The target is the flagellar basal-body rod protein FlgC from Alphaproteobacteria.

Target sequence: MAGNLSVSADIAVSGMKAQSERLRIISENMANADSIGIRPGEDPYRRQVVTFKDYIDKETGAKMVKVDKVVPDESQFPLKYDPNHPAANAEGYVAMPNVNPLIEMMDLKEAQRSYDANLSMMQTARDMNSKVLDLLK

Starting minibinder: DDDDDDDDDAETFLKALATLEKHGIDDDDDIKAVEFLARRFEELGPDNPEEARRVRRRASFAIHDARRRLR

Predicted structure:
């Protein structure tokens, strides 16, 4: 019983860590939403995407989660006509980052909710474990 | 010389916050998201107390300003 509550807390911590790493990537995307190239035809910042992976913890057999990969978002860069910009191509178009602040805000809100849910589970598991240990005294 | 890991992380946070402000911090869920970002940046970000305070003050201002607009 106490061991199962400790495992439950560890599962929740794995989720919190995964969402914290996702937040780091979301922050990088937002910070670079206007990061345009400085040479003609140079690509701008490309949005990064986090993927998650389940794994089975060998000691407990519990399913846990971690960040699997951080990969570029392959969507096309939006084009903006600005022929005087240093990064304008021969046709006068500048490639803009494929970062949509609306999507990043949605991802941030999801990361916040998932993190808080895992935190609540961790706190509940630790509180229950403490109560079980008190009963065994 | 002038750049270290702590300064880069703070700059990332401040730029991310500027993007959120440009988009609009328009409701309570937006405010919660900004609070979450600031709190996690403090945990994940700078070991430098001055940069942590700078980040906290900037986030607090943005949140306070958004709450005033929502009244």

All structures and outcomes here are computed predictions, not measurements.

## Mutant 1

Q: Binder Lys15 touches target Ala31, while binder Leu44 has no steady contact. If I introduce K15I and L44Y, does predicted binding go down?

A: Yes, it drops sharply, leaving no reliable pose. Either edit could be responsible. The starting design remains the incumbent, the best so far.

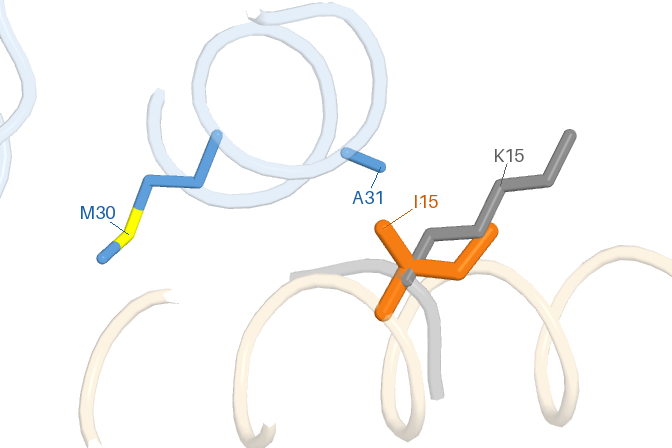
K15I beside target Met30 and Ala31, with the old side chain gray, the new one orange and target residues blue. Each close-up shows one of several predicted models, with close polar atoms joined by dashes; the description keeps to bonds found in a majority of the models.

## Mutant 2

Q: Binder Phe36 sits against target Leu23, Leu108, Ala111, Gln112 and Tyr115. Binder Asp29 grazes target Lys109, and binder Leu70 lacks a steady partner. Can you tell me how binding shifts, if at all, with D29E, F36W and L70M?

A: It shifts upward in the prediction, and all three edits carry forward. Glu29 rests against target Lys109, Trp36 keeps the same neighbors, and Met70 stays off the interface. Binder Arg40 loses its hydrogen bond to target Ser20. The larger ring may cover the mostly hydrophobic patch better, though its effect is not isolated.

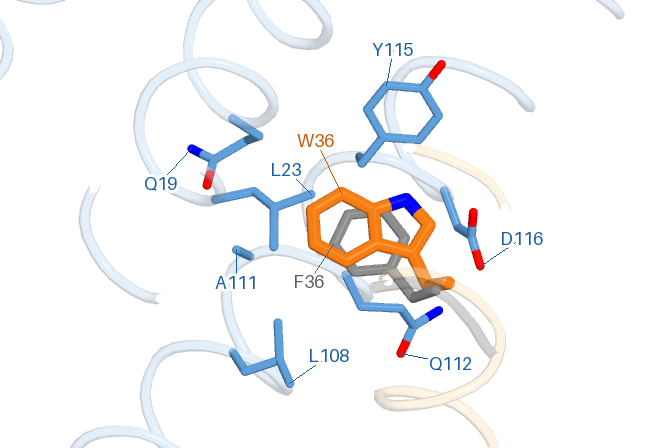
F36W among target Gln19, Leu23, Leu108, Ala111, Gln112, Tyr115 and Asp116.

## Mutant 3

Q: Binder Glu29 and Ala33 both touch target Lys109, and the alanine also meets target Leu108. With E29N and A33G, is predicted binding tightened or loosened?

A: Greatly loosened, by the look of it, with no dependable pose. Losing a negative charge near the lysine may hurt, as may a helix-weakening glycine.

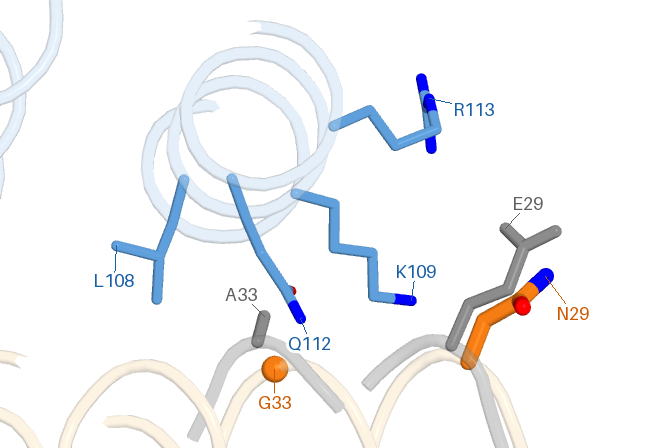
E29N and A33G near target Leu108, Lys109, Gln112 and Arg113.

## Mutant 4

Q: Binder Thr12 touches target Ser27 and Glu28, Phe13 meets target Leu23, and Ala33 meets target Leu108 and Lys109. Is predicted binding lower or higher after T12V, F13L and A33S?

A: Much lower. Val12 and Ser33 keep the old partners, while Leu13 only brushes target Ser27. Valine may suit its polar neighbors poorly, or serine its leucine neighbor.

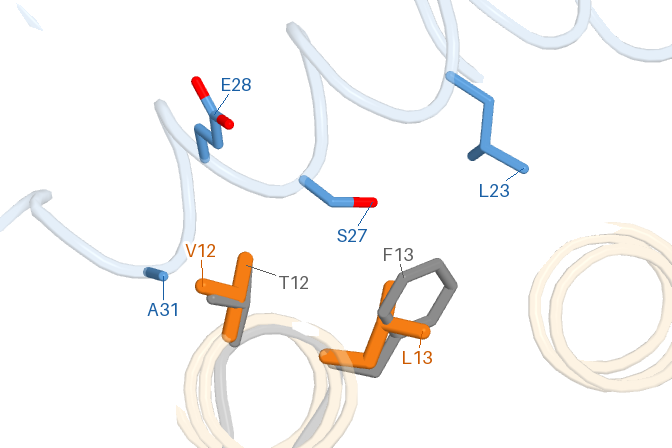
T12V and F13L with target Leu23, Ser27, Glu28 and Ala31.

## Mutant 5

Q: Binder Glu29 touches target Lys109, and binder Trp36 covers the patch around target Leu108 and Tyr115. What do E29D and W36F do to predicted affinity?

A: They lower it, although both positions keep their partners and binder Arg39 gains a salt bridge to target Asp116. Since Met70 remains, the earlier gain probably owes something to Glu29, Trp36 or both.

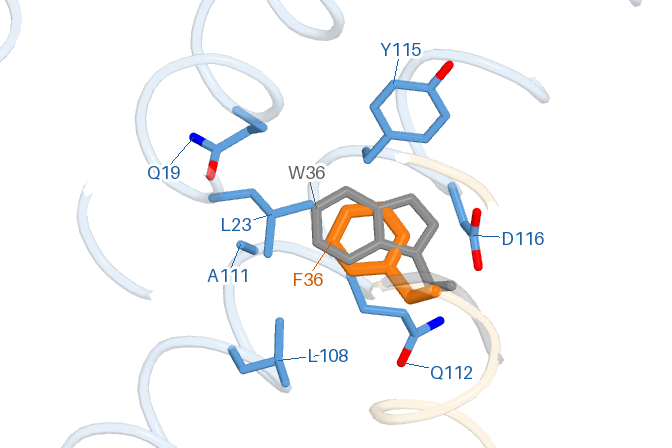
W36F among target Gln19, Leu23, Leu108, Ala111, Gln112, Tyr115 and Asp116.

## Mutant 6

Q: Binder Phe13 and Arg40 touch target Leu23, and the arginine also lies against and hydrogen-bonds to target Tyr115. If I introduce F13H and R40M, does predicted binding go down?

A: No, it goes up, making this the incumbent. Met40 keeps both neighbors without the hydrogen bond, and His13 grazes target Ser27. Binder Leu20 replaces Leu37 against target Leu108, and binder Asp9 loses a salt bridge to target Arg24. Uncharged methionine may suit this hydrophobic spot, but either edit could supply the gain.

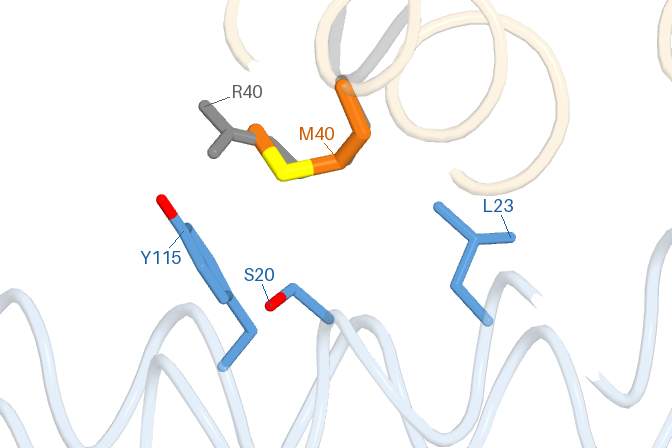
R40M beside target Ser20, Leu23 and Tyr115.

## Mutant 7

Q: Binder Lys32 brushes target Gln112, Ala33 meets target Leu108 and Lys109, and binder Trp36 covers the adjoining hydrophobic patch. How does binding shift, if at all, with K32E, A33E and W36Y?

A: It shifts far downward in the prediction. The binder sits differently, and none of the new residues holds a steady contact. Glutamate may be too large and charged for the alanine's place, though the other edits could contribute.

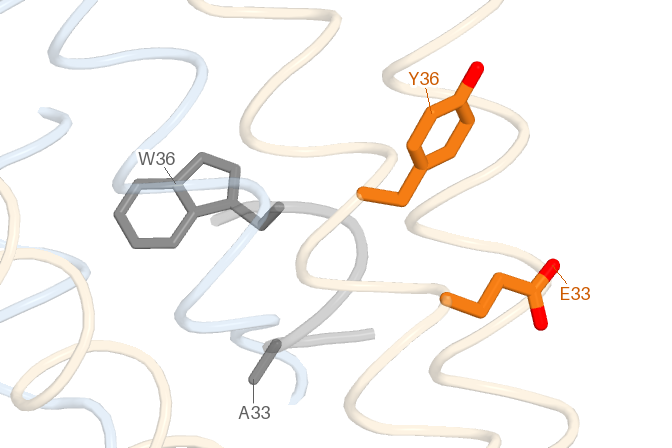
W36Y and A33E, with the incumbent overlaid on the mutant's pose.

## Mutant 8

Q: Binder Ala16 lies against target Ser27 and Met30, Glu29 skims target Lys109 and Arg113, and Lys32 skims target Gln112. With A16W, E29Q and K32Y, is modelled binding tightened or loosened?

A: Loosened a great deal, it seems, and no trustworthy pose emerges. One possibility is that tryptophan cannot fit where alanine approaches the target helix.

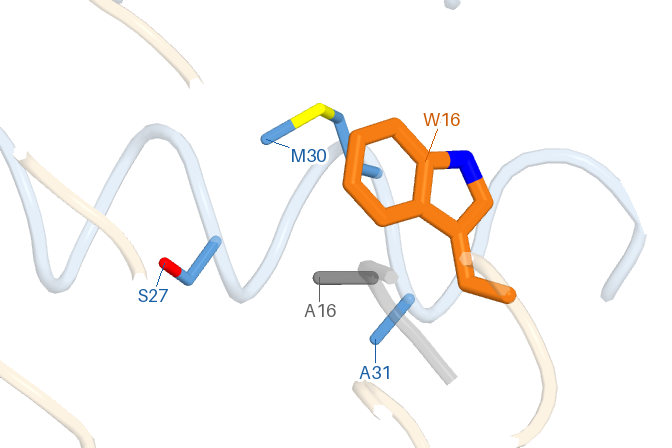
A16W overlaid on the incumbent's pose, with target Ser27, Met30 and Ala31.

## Mutant 9

Q: Binder His23 touches target Pro101, and binder Asp27 has no steady partner. Binder Asp30 meets target Met105 and forms a salt bridge with target Lys109. Is predicted binding lower or higher after H23M, D27H and D30K?

A: Far lower, and the binder cannot be placed reliably. D30K plausibly turns attraction to the lysine into repulsion, but it is not tested alone.

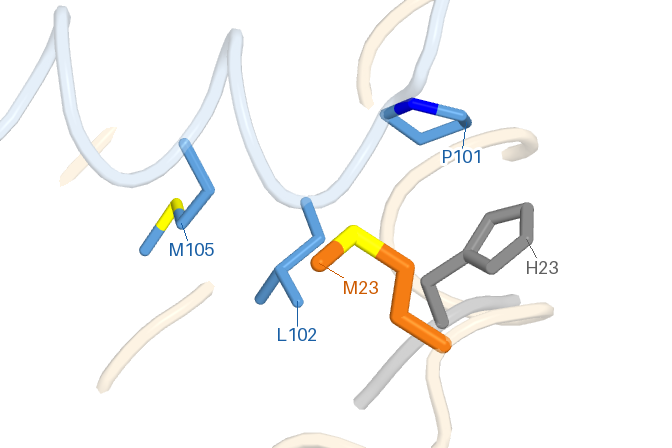
H23M near target Pro101, Leu102 and Met105.

## Mutant 10

Q: Neither Asp9 nor Ala18 of the binder steadily contacts the target. What do D9T and A18G do to predicted affinity?

A: Nothing meaningful; it holds steady. Thr9 and Gly18 also stay off the interface, which may explain the tolerance. Neither edit is kept.

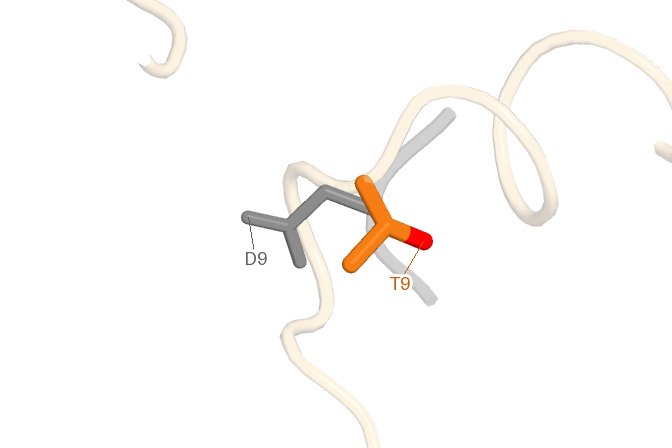
D9T, with no target residue near enough to draw.

## Mutant 11

Q: Ala59, in the binder's third helix, has no steady target contact. If I introduce A59G, does predicted binding go down?

A: Yes, it drops steeply, and no reliable pose remains. Contacts do not explain this. Glycine may destabilize a helix that supports the two binding helices.

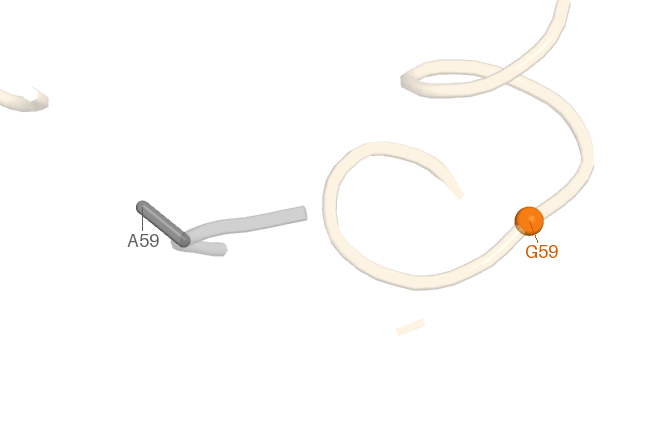
A59G overlaid on the incumbent's pose.

## Mutant 12

Q: Leu20, in the binder's first helix, nestles against target Met30, Met105 and Leu108. Can you tell me how predicted binding shifts with L20F?

A: It shifts upward, and the edit joins the incumbent. Phe20 keeps those partners and reaches target Glu104. Binder Leu37 regains target Leu108, while binder Thr19 leaves target Pro101. The aromatic ring probably fills this methionine-lined space more completely.

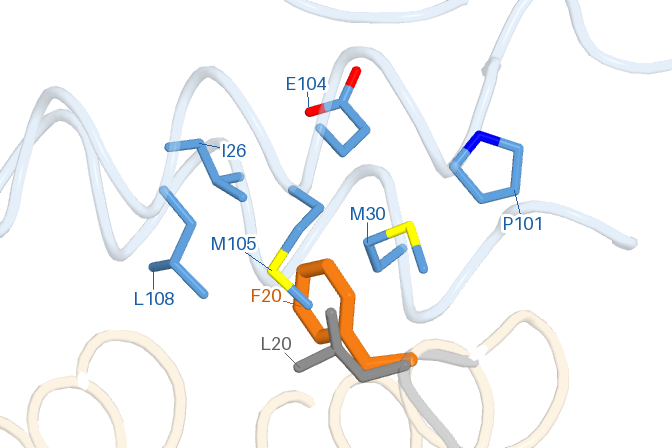
L20F among target Ile26, Met30, Pro101, Glu104, Met105 and Leu108.

## Mutant 13

Q: Binder Phe20 touches target Met30, Glu104, Met105 and Leu108, while binder Ala62 has no steady contact. With F20L and A62V, is predicted binding tightened or loosened?

A: Loosened, by the look of it. Leu20 misses target Glu104, and Val62 stays off the interface. Binder Lys32 and Leu37 lose target Gln112 and Leu108, respectively. This fits a preference for the ring, although A62V may contribute.

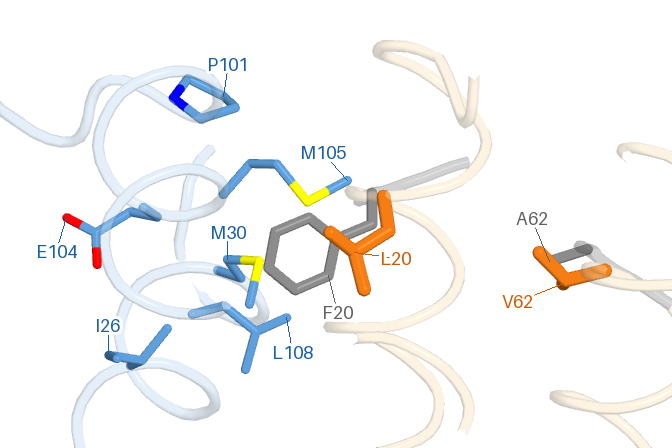
F20L and A62V, with target Ile26, Met30, Pro101, Glu104, Met105 and Leu108.

## Mutant 14

Q: Gly24, in a binder loop, just brushes target Met105. Is predicted binding lower or higher after G24L?

A: Lower. Leu24 finds no steady partner, and binder Lys22 loses its salt bridge to target Asp34. The turn may need a backbone shape that glycine adopts more easily.

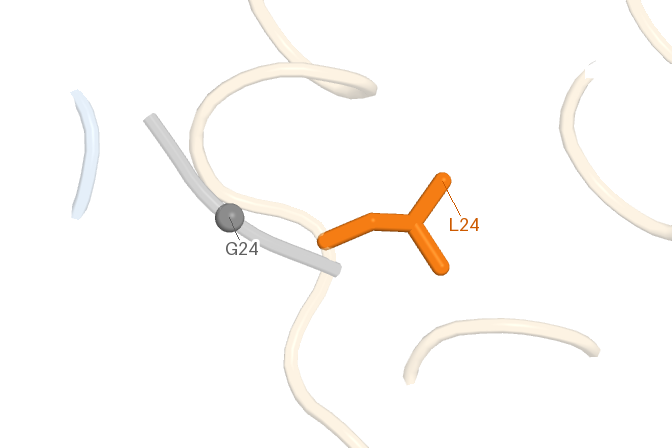
G24L, with no target residue near enough to draw.

## Mutant 15

Q: Binder Lys32 now rests against target Gln112. What does K32R do to predicted affinity?

A: Nothing meaningful, so the incumbent stays. Arg32 only grazes the glutamine, but it preserves the positive charge and seems tolerable on its own.

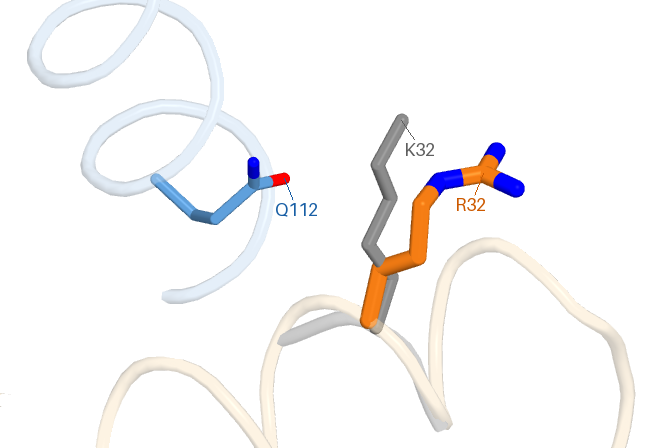
K32R beside target Gln112.

## Mutant 16

Q: Binder Asp9 now skims target Arg24, and binder Lys32 touches target Gln112. If I introduce D9T and K32R together, does predicted binding go down?

A: Yes, it drops sharply. Thr9 has no steady contact, and Arg32 only brushes the glutamine. Binder Phe20, Asp30 and Leu37 lose target Glu104, Met105 and Leu108, respectively, while binder Thr19 and His23 gain contacts. The binder may be settling differently, but the contacts do not explain why two previously tolerated edits cost so much here.

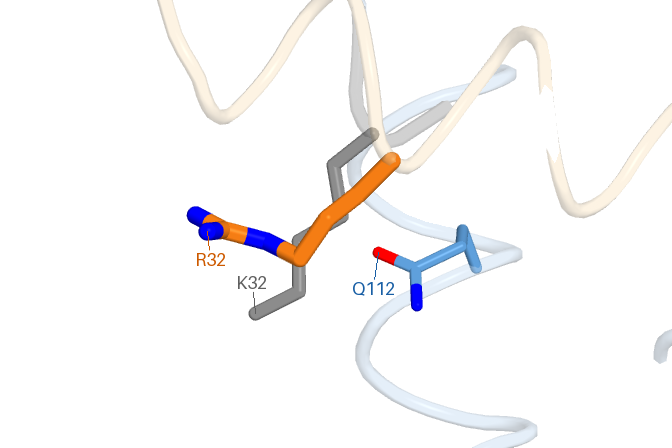
K32R with target Gln112.

## Mutant 17

Q: Binder Glu11 and Glu35 have no steady target partners. How does predicted binding shift, if at all, with E11R and E35L?

A: It shifts far downward, though neither new residue engages the target. Binder Phe20, Asp30 and Lys32 lose target Glu104, Met105 and Gln112, respectively, while binder Thr19, His23 and Trp36 gain contacts. The cause appears indirect, perhaps altered charge or helix stability.

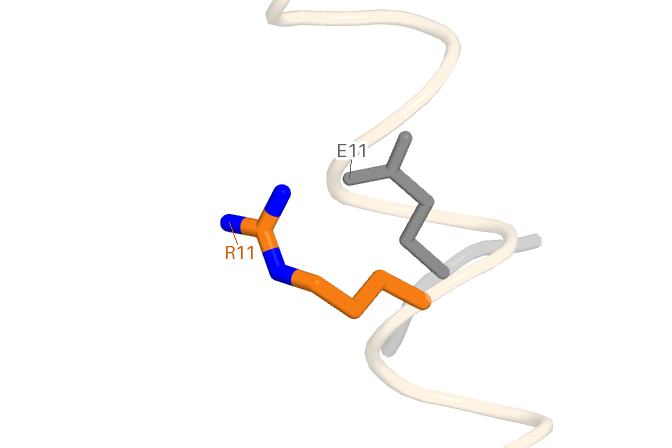
E11R, with no target residue near enough to draw.

## What the predictions favor

The best design is mutant 12, which carries F13H, L20F, D29E, F36W, R40M and L70M and is predicted to bind far better than the start.

Final sequence: DDDDDDDDDAETHLKALATFEKHGIDDDEDIKAVEWLARMFEELGPDNPEEARRVRRRASFAIHDARRRMR

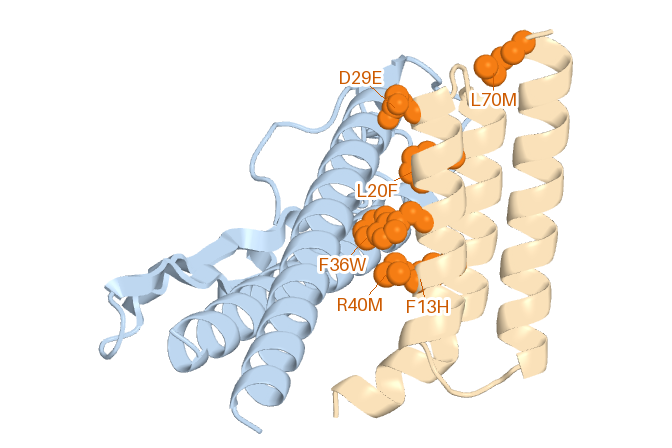
The final complex, with the target pale blue, the binder pale orange and side chains that differ from the start as orange spheres.

The predictions favor a hydrophobic face on the binder's first two helices. Phe20, the only gain traced to a single edit, sits against target Met30, Met105 and Leu108. Binder Trp36, Leu37 and Met40 cover target Leu23, Leu108 and Tyr115, although the tryptophan and methionine each arrive alongside other edits. Small alanines appear to suit binder positions 16 and 33.

At the rim, the favored design keeps polar side chains: Thr12 beside target Ser27 and Glu28, Thr19 hydrogen-bonded to the backbone of target Met30, Lys22 paired with target Asp34, and Asp30 paired with target Lys109.

Single edits argue against leucine at binder position 24 and glycine at 59. Combined edits suggest, less firmly, avoiding bulk at 16, replacements for Ala33, positive charge at 30, and the pairs D9T with K32R and E11R with E35L. Even positions that make no steady contact with FlgC can matter greatly to predicted binding.